The binder covered a mostly helical surface of the DUF1904 domain-containing protein from Williamsoniiplasma, where aromatic and aliphatic side chains lie among acidic residues and lysines. The starting design was an 88-residue minibinder that met this surface with two helices. Every structure and effect described here was predicted by a model, and none was checked by experiment.

Target sequence: MPTITISGIERKRMEDLYQEIDHISEMVNVHPTKLIFLFANDEVFSIEKTIYIQVEWKQRTDKEEIFAKYLKEFFKDDGDTVSVFFTDVNDKLFVNGRRMK

Starting binder sequence: HLSFAELKRIAERILSRMQQQANEIAIRLLRVRRRLRKAGGGSEEAEELEEEVRRLERELRESFERIRRFRRWWQRIERAERARRAAQ

Predicted complex (target, then binder):
């Protein structure tokens, strides 16, 4: 299950992004029920107002550029910089006590 | 007349192009929605942007549907090739 964690935005903007879940699902080829959006209730301290996004997913190298571009365009007015960091997850995810692949 | 390997390369190129086109529509939709948010409600500009949003939303849905249809068609081709090889 891909997990998208976003810091440096207002809660409403996360809610707005969630309304795009069907488009995101098609873009990254993941069923909508497998997408998780985490609103990080934290502050980002930086000289330029930075929106920091962590994407944890099973490797989807061919989707990284387009998803990063989409997120940059979505949050263009929310900050000066949109940083997206992709982390490839291993086989250590368990859901309801079962190992996921 | 084409081999399966040649068909596969062609199909991969077509699918890649279709995905690129759909992704560009998605990005354009975000840009138009942003302009609409900045436009004054009820203005002539806002009305034009609303229509463009609706058009792009339709185009995006149609693009994803074309991709899904193409994938289903290619899956049939792959199944037929597997069946042919199994019969040999």
């Amino acid at each position: 299950m891909p997990t998208i964690t976003i810091s440096g935005i207002e809660r409403k903007r996360m809610e707005d992004l969630y309304q795009e879940i069907d488009h995101i699902s098609e873009m990254v080829n993941v069923h909508p029920t497998k997408l998780i959006f985490l609103f990080a209730n934290d502050e980002v301290f930086s000289i330029e107002k930075t929106i920091y996004i962590q994407v944890e997913w099973k490797q989807r190298t061919d989707k990284e550029e387009i998803f990063a571009k989409y997120l940059k365009e979505f949050f263009k007015d929310d900050g000066d910089t949109v940083s997206v960091f992709f982390t490839d997850v291993n086989d250590k995810l368990f859901v309801n006590g079962r190992r996921m692949k | 007349h084409l081999s399966f390997a040649e068909l596969k390369r062609i199909a991969e190129r077509i699918l890649s192009r279709m995905q690129q086109q759909a992704n560009e529509i998605a990005i354009r939709l975000l840009r138009v929605r942003r302009r609409l948010r900045k436009a004054g409600g009820g203005s002539e500009e806002a009305e034009e942007l609303e229509e463009e949003v609706r058009r792009l939303e339709r185009e995006l849905r149609e693009s994803f549907e074309r991709i899904r249809r193409f994938r289903r068609w290619w899956q049939r081709i792959e199944r037929a090739e597997r069946a042919r090889r199994a019969a040999q």

The binder's first helix ran along the target's I66, K69, Y70, E73, F74 and D77, while its second lay against the target's H23 and E26. Each round mutated the parent sequence, meaning the best binder so far, and was compared with it.

Round 1 made A26Y in the first helix, where the alanine had only grazed the target's Y70. The predicted effect was negative. The model could no longer place the binder reliably, perhaps because a large, rigid ring did not fit so close to the target.

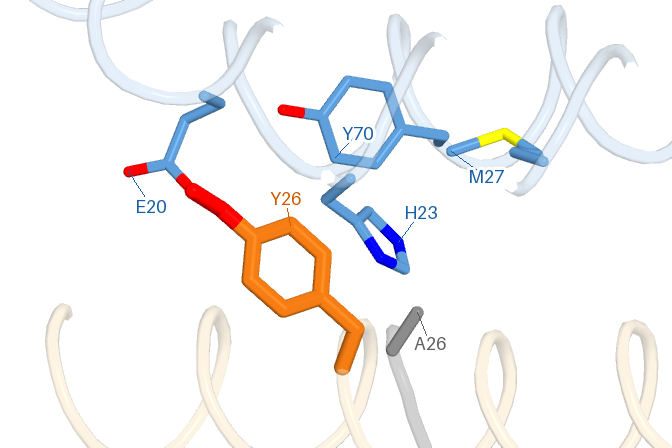
Binder mutation A26Y near the target's H23, M27 and Y70, with the old side chain gray, the new one orange and target residues blue. Here and below, any dashes link polar atoms that lie close in one sampled model; the text counts only contacts that most of the models share.

Round 2 tried R68K in the second helix, replacing an arginine that formed a salt bridge with the target's E26. The prediction hardly moved, and the parent sequence was kept. The lysine made only faint contact with that glutamate, suggesting that this bridge contributed little.

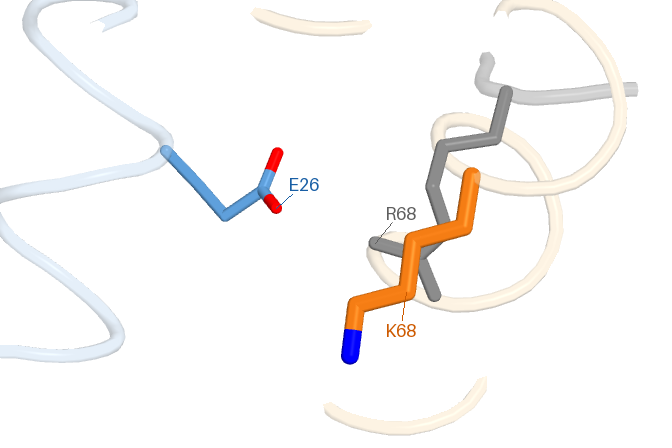
Binder mutation R68K beside the target's E26.

In round 3, R33K changed a first-helix arginine paired with the target's E20. The predicted effect was strongly positive, and this became the parent sequence. Lysine kept the salt bridge, while the binder's A26 settled against the target's Y70 and its R71 against the target's N29. The slimmer side chain may have let both helices seat better, though the bridge itself does not explain so large a gain.

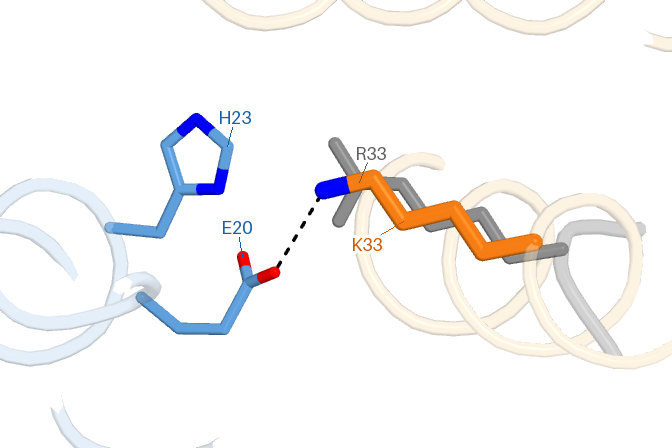
Binder mutation R33K with the target's E20 and H23.

Round 4 combined L29V and K33Q in the first helix. The leucine had brushed the target's H23, and the lysine had bridged to the target's E20. Together they had a large negative predicted effect. No dependable binding position emerged. Glutamine cannot form a salt bridge and valine is less at home in a helix than leucine, so either could have been responsible.

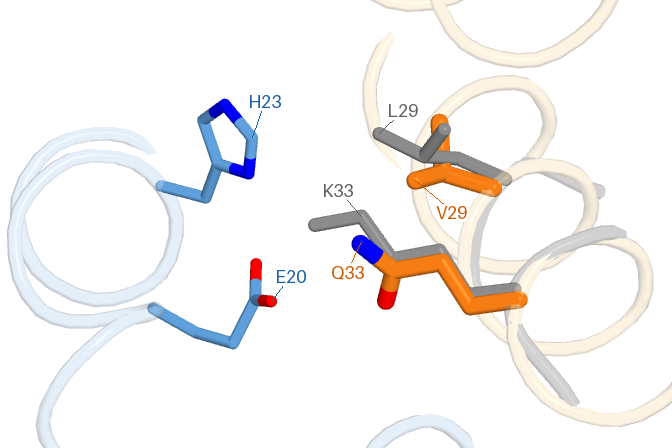
Binder mutations K33Q and L29V, overlaid on the earlier design's pose, near the target's E20 and H23.

Round 5 paired A26L with F64Y. The alanine had rested on the target's Y70, and the second-helix phenylalanine on the target's H23 and E26. The pair came out negative in the prediction. Leucine reached the target's H23 as well as Y70, and tyrosine kept the old ring's partners, so the contacts gave no clear reason for the decline.

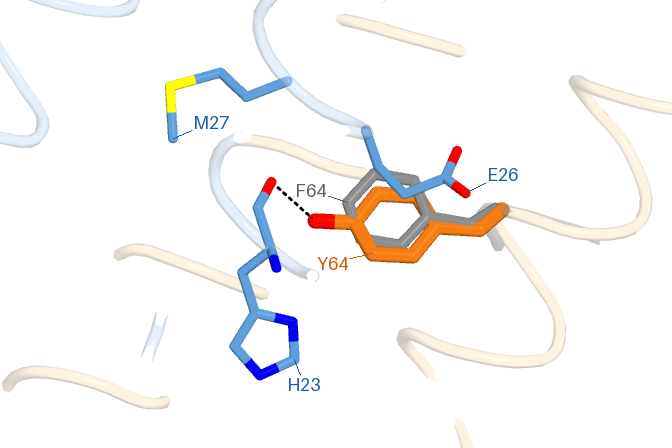
Binder mutation F64Y among the target's H23, E26 and M27.

Round 6 introduced R34E in the first helix. This arginine had formed salt bridges with the target's E73 and D77, hydrogen-bonded to the E73 backbone, and lain against D77 and the like-charged K76. The predicted effect was sharply negative. The complex lost any well-defined arrangement, probably because glutamate removed those bonds and put a negative charge between two acids.

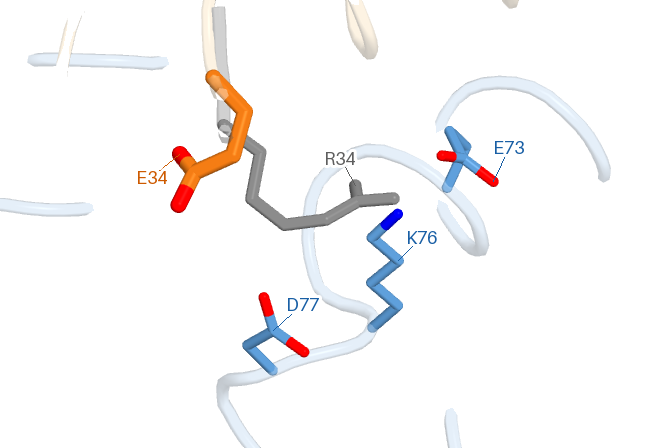
Binder mutation R34E facing the target's E73, K76 and D77.

In round 7, I27L altered a first-helix residue that leaned on the target's E73. The predicted effect was neutral, so isoleucine stayed. Leucine touched the target's I66 and Y70 in addition to E73, and the position appeared to accept either shape of aliphatic side chain.

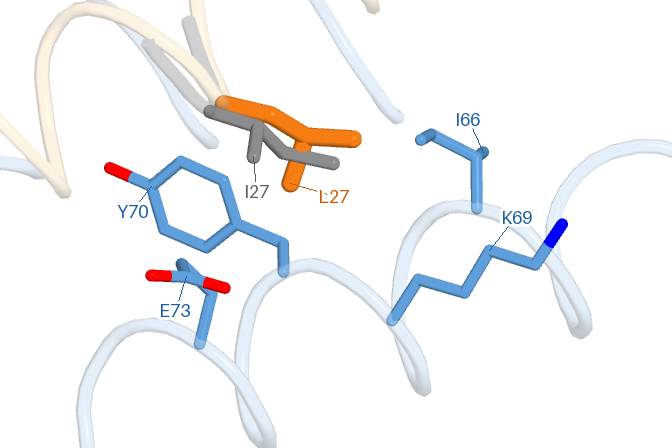
Binder mutation I27L alongside the target's I66, K69, Y70 and E73.

Round 8 made R71N in the second helix. The arginine had lain against the target's N29 and hydrogen-bonded to it, close to the positive charge of the target's K63. The model predicted a negative effect. Asparagine held no lasting contact, and the binder's F64 lost touch with the target's H23. The shorter side chain probably could not reach the loop carrying N29.

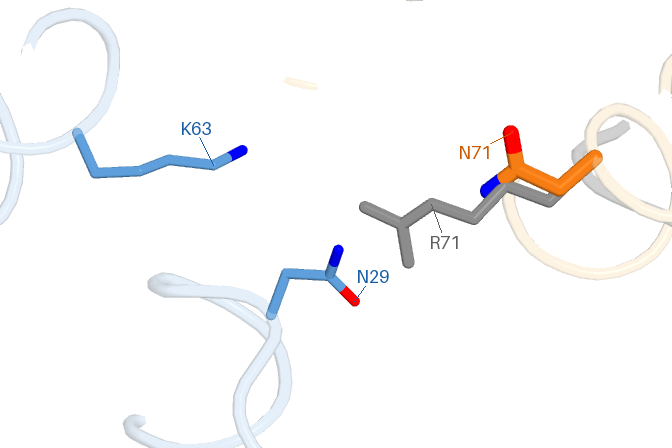
Binder mutation R71N near the target's N29 and K63.

Round 9 tested Q19V, at a first-helix glutamine in light contact with the target's E26, M27, K63 and I66. Its predicted effect was negative. Valine only skimmed M27 and I66, although the binder's R68 moved against the target's E26. Losing a side chain able to hydrogen-bond in these partly charged surroundings may have been the cost.

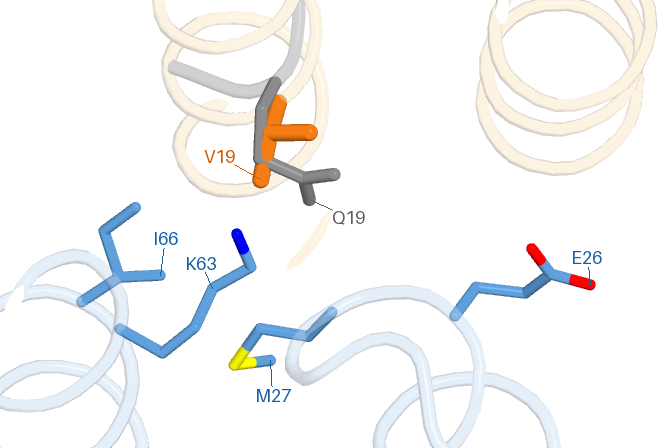
Binder mutation Q19V with the target's E26, M27, K63 and I66.

Round 10 brought F64I, replacing the ring that lay on the target's H23 and E26. The prediction shifted in the negative direction. Isoleucine kept both partners, and the binder's Q19 and N23 gained hydrogen bonds to the target's backbone, but the bridges from binder K33 to target E20 and from binder K38 to target D77 disappeared. A branched side chain may have supported the helices differently from a flat ring.

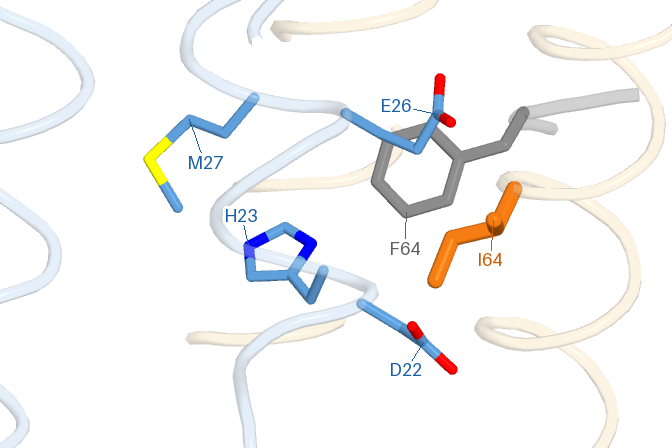
Binder mutation F64I among the target's D22, H23, E26 and M27.

In round 11, N23G removed a first-helix side chain that had pressed on the target's I66. The predicted effect was positive, and the mutation was carried forward. Glycine scarcely met I66, but the binder's I27 gained contact with the target's K69, and its R37 was no longer near the target's like-charged R13. Glycine usually destabilizes a helix, so the benefit plausibly came from making room for a closer fit.

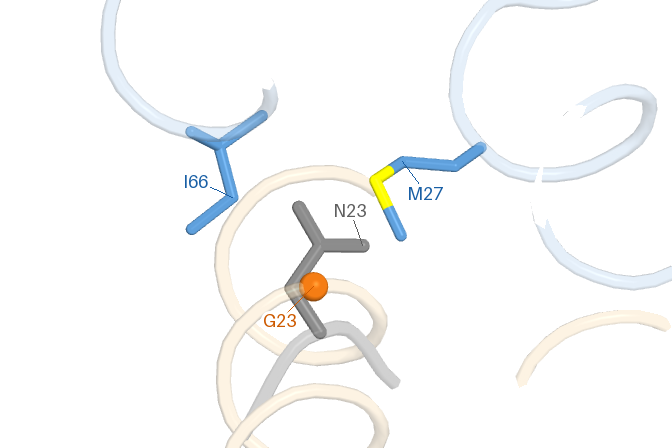
Binder mutation N23G next to the target's M27 and I66.

Round 12 tried R34F. In this parent sequence the arginine held the target's E73 by a salt bridge and a backbone hydrogen bond, and lay against the target's K76. A negative effect was predicted. The ring rested on K76 and D77 but could make neither bond to E73. The binder's S16 and Q19 gained hydrogen bonds, while its I27 left the target's E73 and its K33 and R68 lost their bridges. As with glutamate, the result suggested that this position needed a positively charged hydrogen-bond donor.

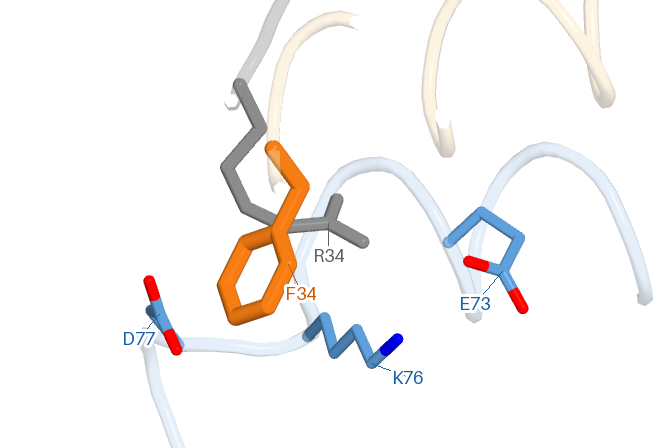
Binder mutation R34F facing the target's E73, K76 and D77.

Round 13 made R71Y, at the arginine hydrogen-bonded to the target's N29. The predicted effect was negative. Tyrosine, like asparagine, found no stable partner, which suggested that arginine's flexible reach and charged tip mattered more than bulk.

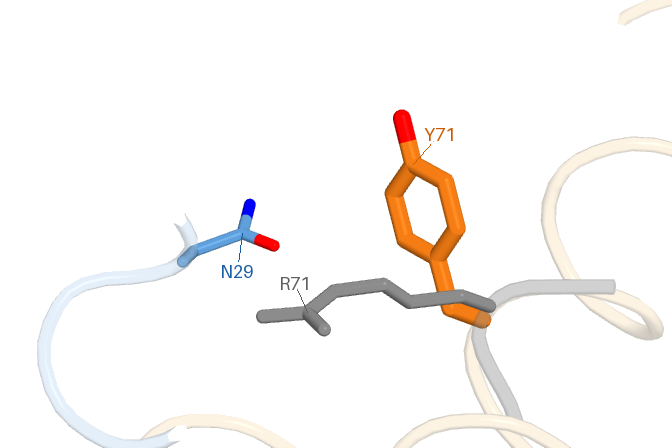
Binder mutation R71Y near the target's N29.

Round 14 joined Q19S and E24D in the first helix. The glutamine had hydrogen-bonded to the target's K63, and the glutamate had been at the fringe of the target's I66. The prediction was essentially unchanged, and neither mutation was kept. Serine preserved the hydrogen bond and aspartate the marginal contact, consistent with position 19 accepting another polar residue where valine had fared poorly.

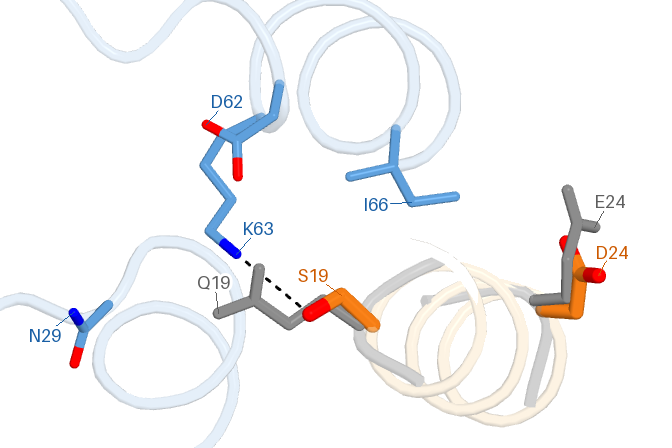
Binder mutations Q19S and E24D with the target's N29, D62, K63 and I66.

Round 15 combined G23N with F64Y. The glycine had been just within reach of the target's I66, and the phenylalanine had covered the target's H23 and E26. The predicted effect was heavily negative. Asparagine pressed on I66 again and tyrosine kept only E26. The binder's I27 lost the target's K69 and Y70, and its R37 returned to the vicinity of the target's R13. This looked partly like a reversal of round 11, though the two mutations were not separated.

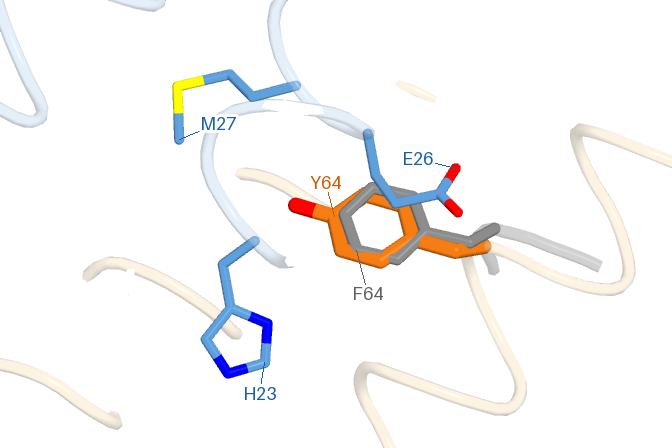
Binder mutation F64Y with the target's H23, E26 and M27.

Round 16 coupled G23N with F64R, at the same glycine by the target's I66 and the same ring on its H23 and E26. This pair also had a large negative predicted effect. Asparagine contacted the target's M27 and I66, while arginine kept both of the ring's partners and hydrogen-bonded to H23. The binder's R37 again approached the target's R13. The shared asparagine was a likely contributor to both declines, but the substitutions at 64 may have added to them.

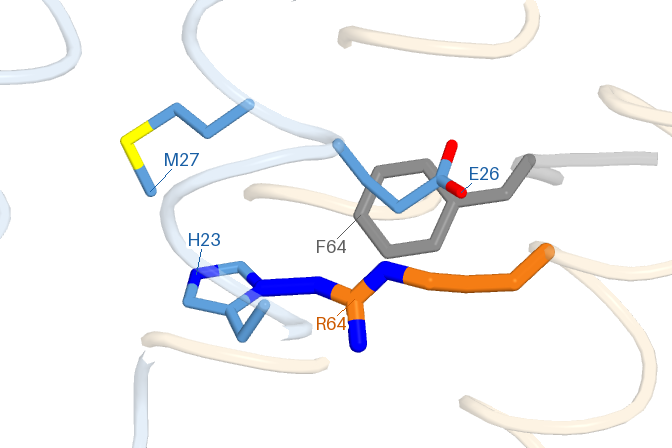
Binder mutation F64R with the target's H23, E26 and M27.

Round 17 made V53I and F64Y in the second helix. The valine had no regular contact with the target, and the phenylalanine lay on the target's H23 and E26. The predicted effect was positive, and both entered the parent sequence. Isoleucine also stayed off the target, while tyrosine kept the ring's contacts and added a hydrogen bond to H23. The binder's S16 and Q19 gained hydrogen bonds to the target's D62 and E26, respectively, although its K33 and R68 lost their bridges and its R71 lay less closely against the target's N29. Tyrosine had appeared in two losing pairs, so the gain may have depended on the binder's G23, on I53 adjusting the fit between the helices, or on both.

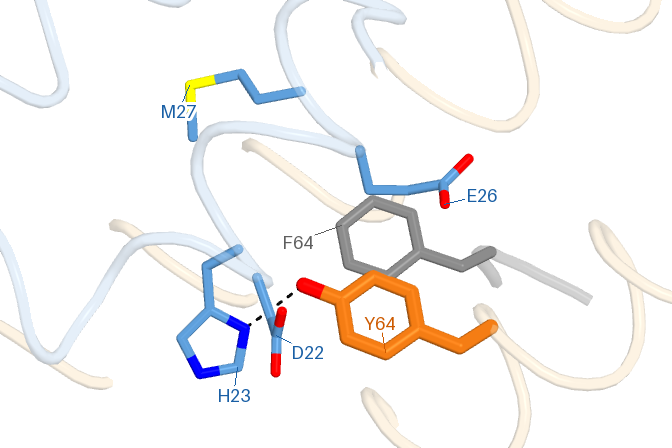
Binder mutation F64Y among the target's D22, H23, E26 and M27.

In round 18, A26L alone replaced the alanine resting on the target's Y70. The prediction moved in the positive direction, and the mutation was retained. Leucine spanned the target's H23 and Y70, and the binder's R34 and R37 gained salt bridges with the target's D77, while binder I27 left target I66 and binder L60 left target H23. Leucine probably filled a gap that suited tyrosine poorly. It had made the same contacts in round 5, so its value seemed to depend on the binder's G23 or I53, both absent then.

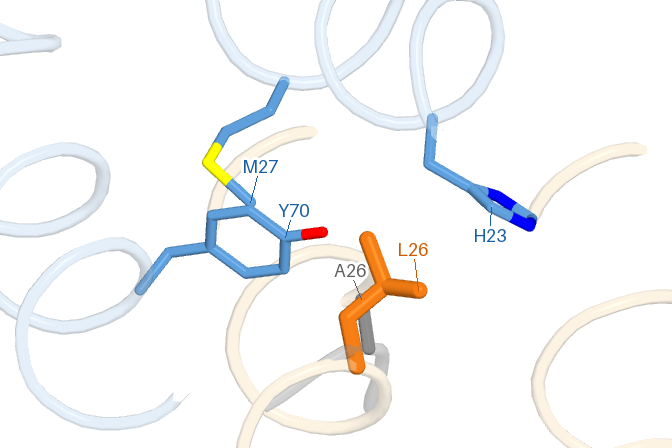
Binder mutation A26L with the target's H23, M27 and Y70.

The round 18 design was the best overall, carrying N23G, A26L, R33K, V53I and F64Y. It was predicted to be far better than the start, with a confidently modelled interface.

Final binder sequence: HLSFAELKRIAERILSRMQQQAGEILIRLLRVKRRLRKAGGGSEEAEELEEEIRRLERELRESYERIRRFRRWWQRIERAERARRAAQ

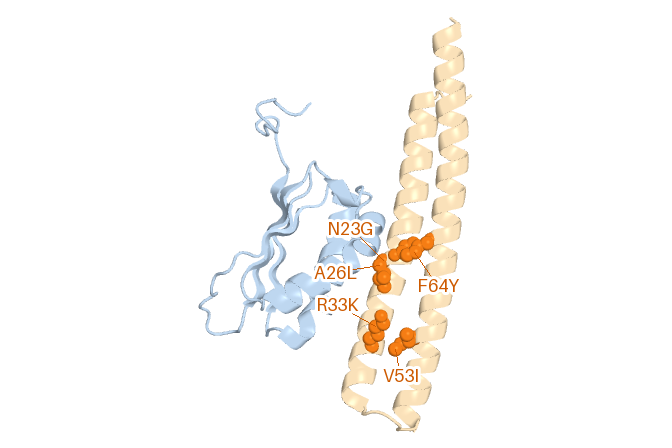
The final complex, with the target pale blue, the binder pale orange and the side chains that differ from the start as orange spheres.

The predictions favored an aliphatic center made of binder L26, I27 and L30, covering the target's Y70 and neighboring H23, K69, E73 and F74. Leucine served as well as isoleucine at binder position 27, and helped at 26 once glycine was at 23 and isoleucine at 53. At the target's acidic E73 and D77, the favored binder offered positive charge through R31, R34, R37 and K38, of which only R34 was varied. Lysine was preferred to arginine at binder position 33, although its bridge to the target's E20 did not persist.

Around the target's H23, E26 and N29, the predictions favored an aromatic ring at binder position 64, supported by I67, and arginine at 71. Polar residues at binder positions 16 and 19 supplied hydrogen bonds, including those to the target's D62 and K63. The binder substitutions to avoid, on these predictions, were glutamate or phenylalanine at 34, tyrosine at 26, valine at 19, isoleucine at 64, asparagine or tyrosine at 71, a return to asparagine at 23, and the pairing of L29V with K33Q.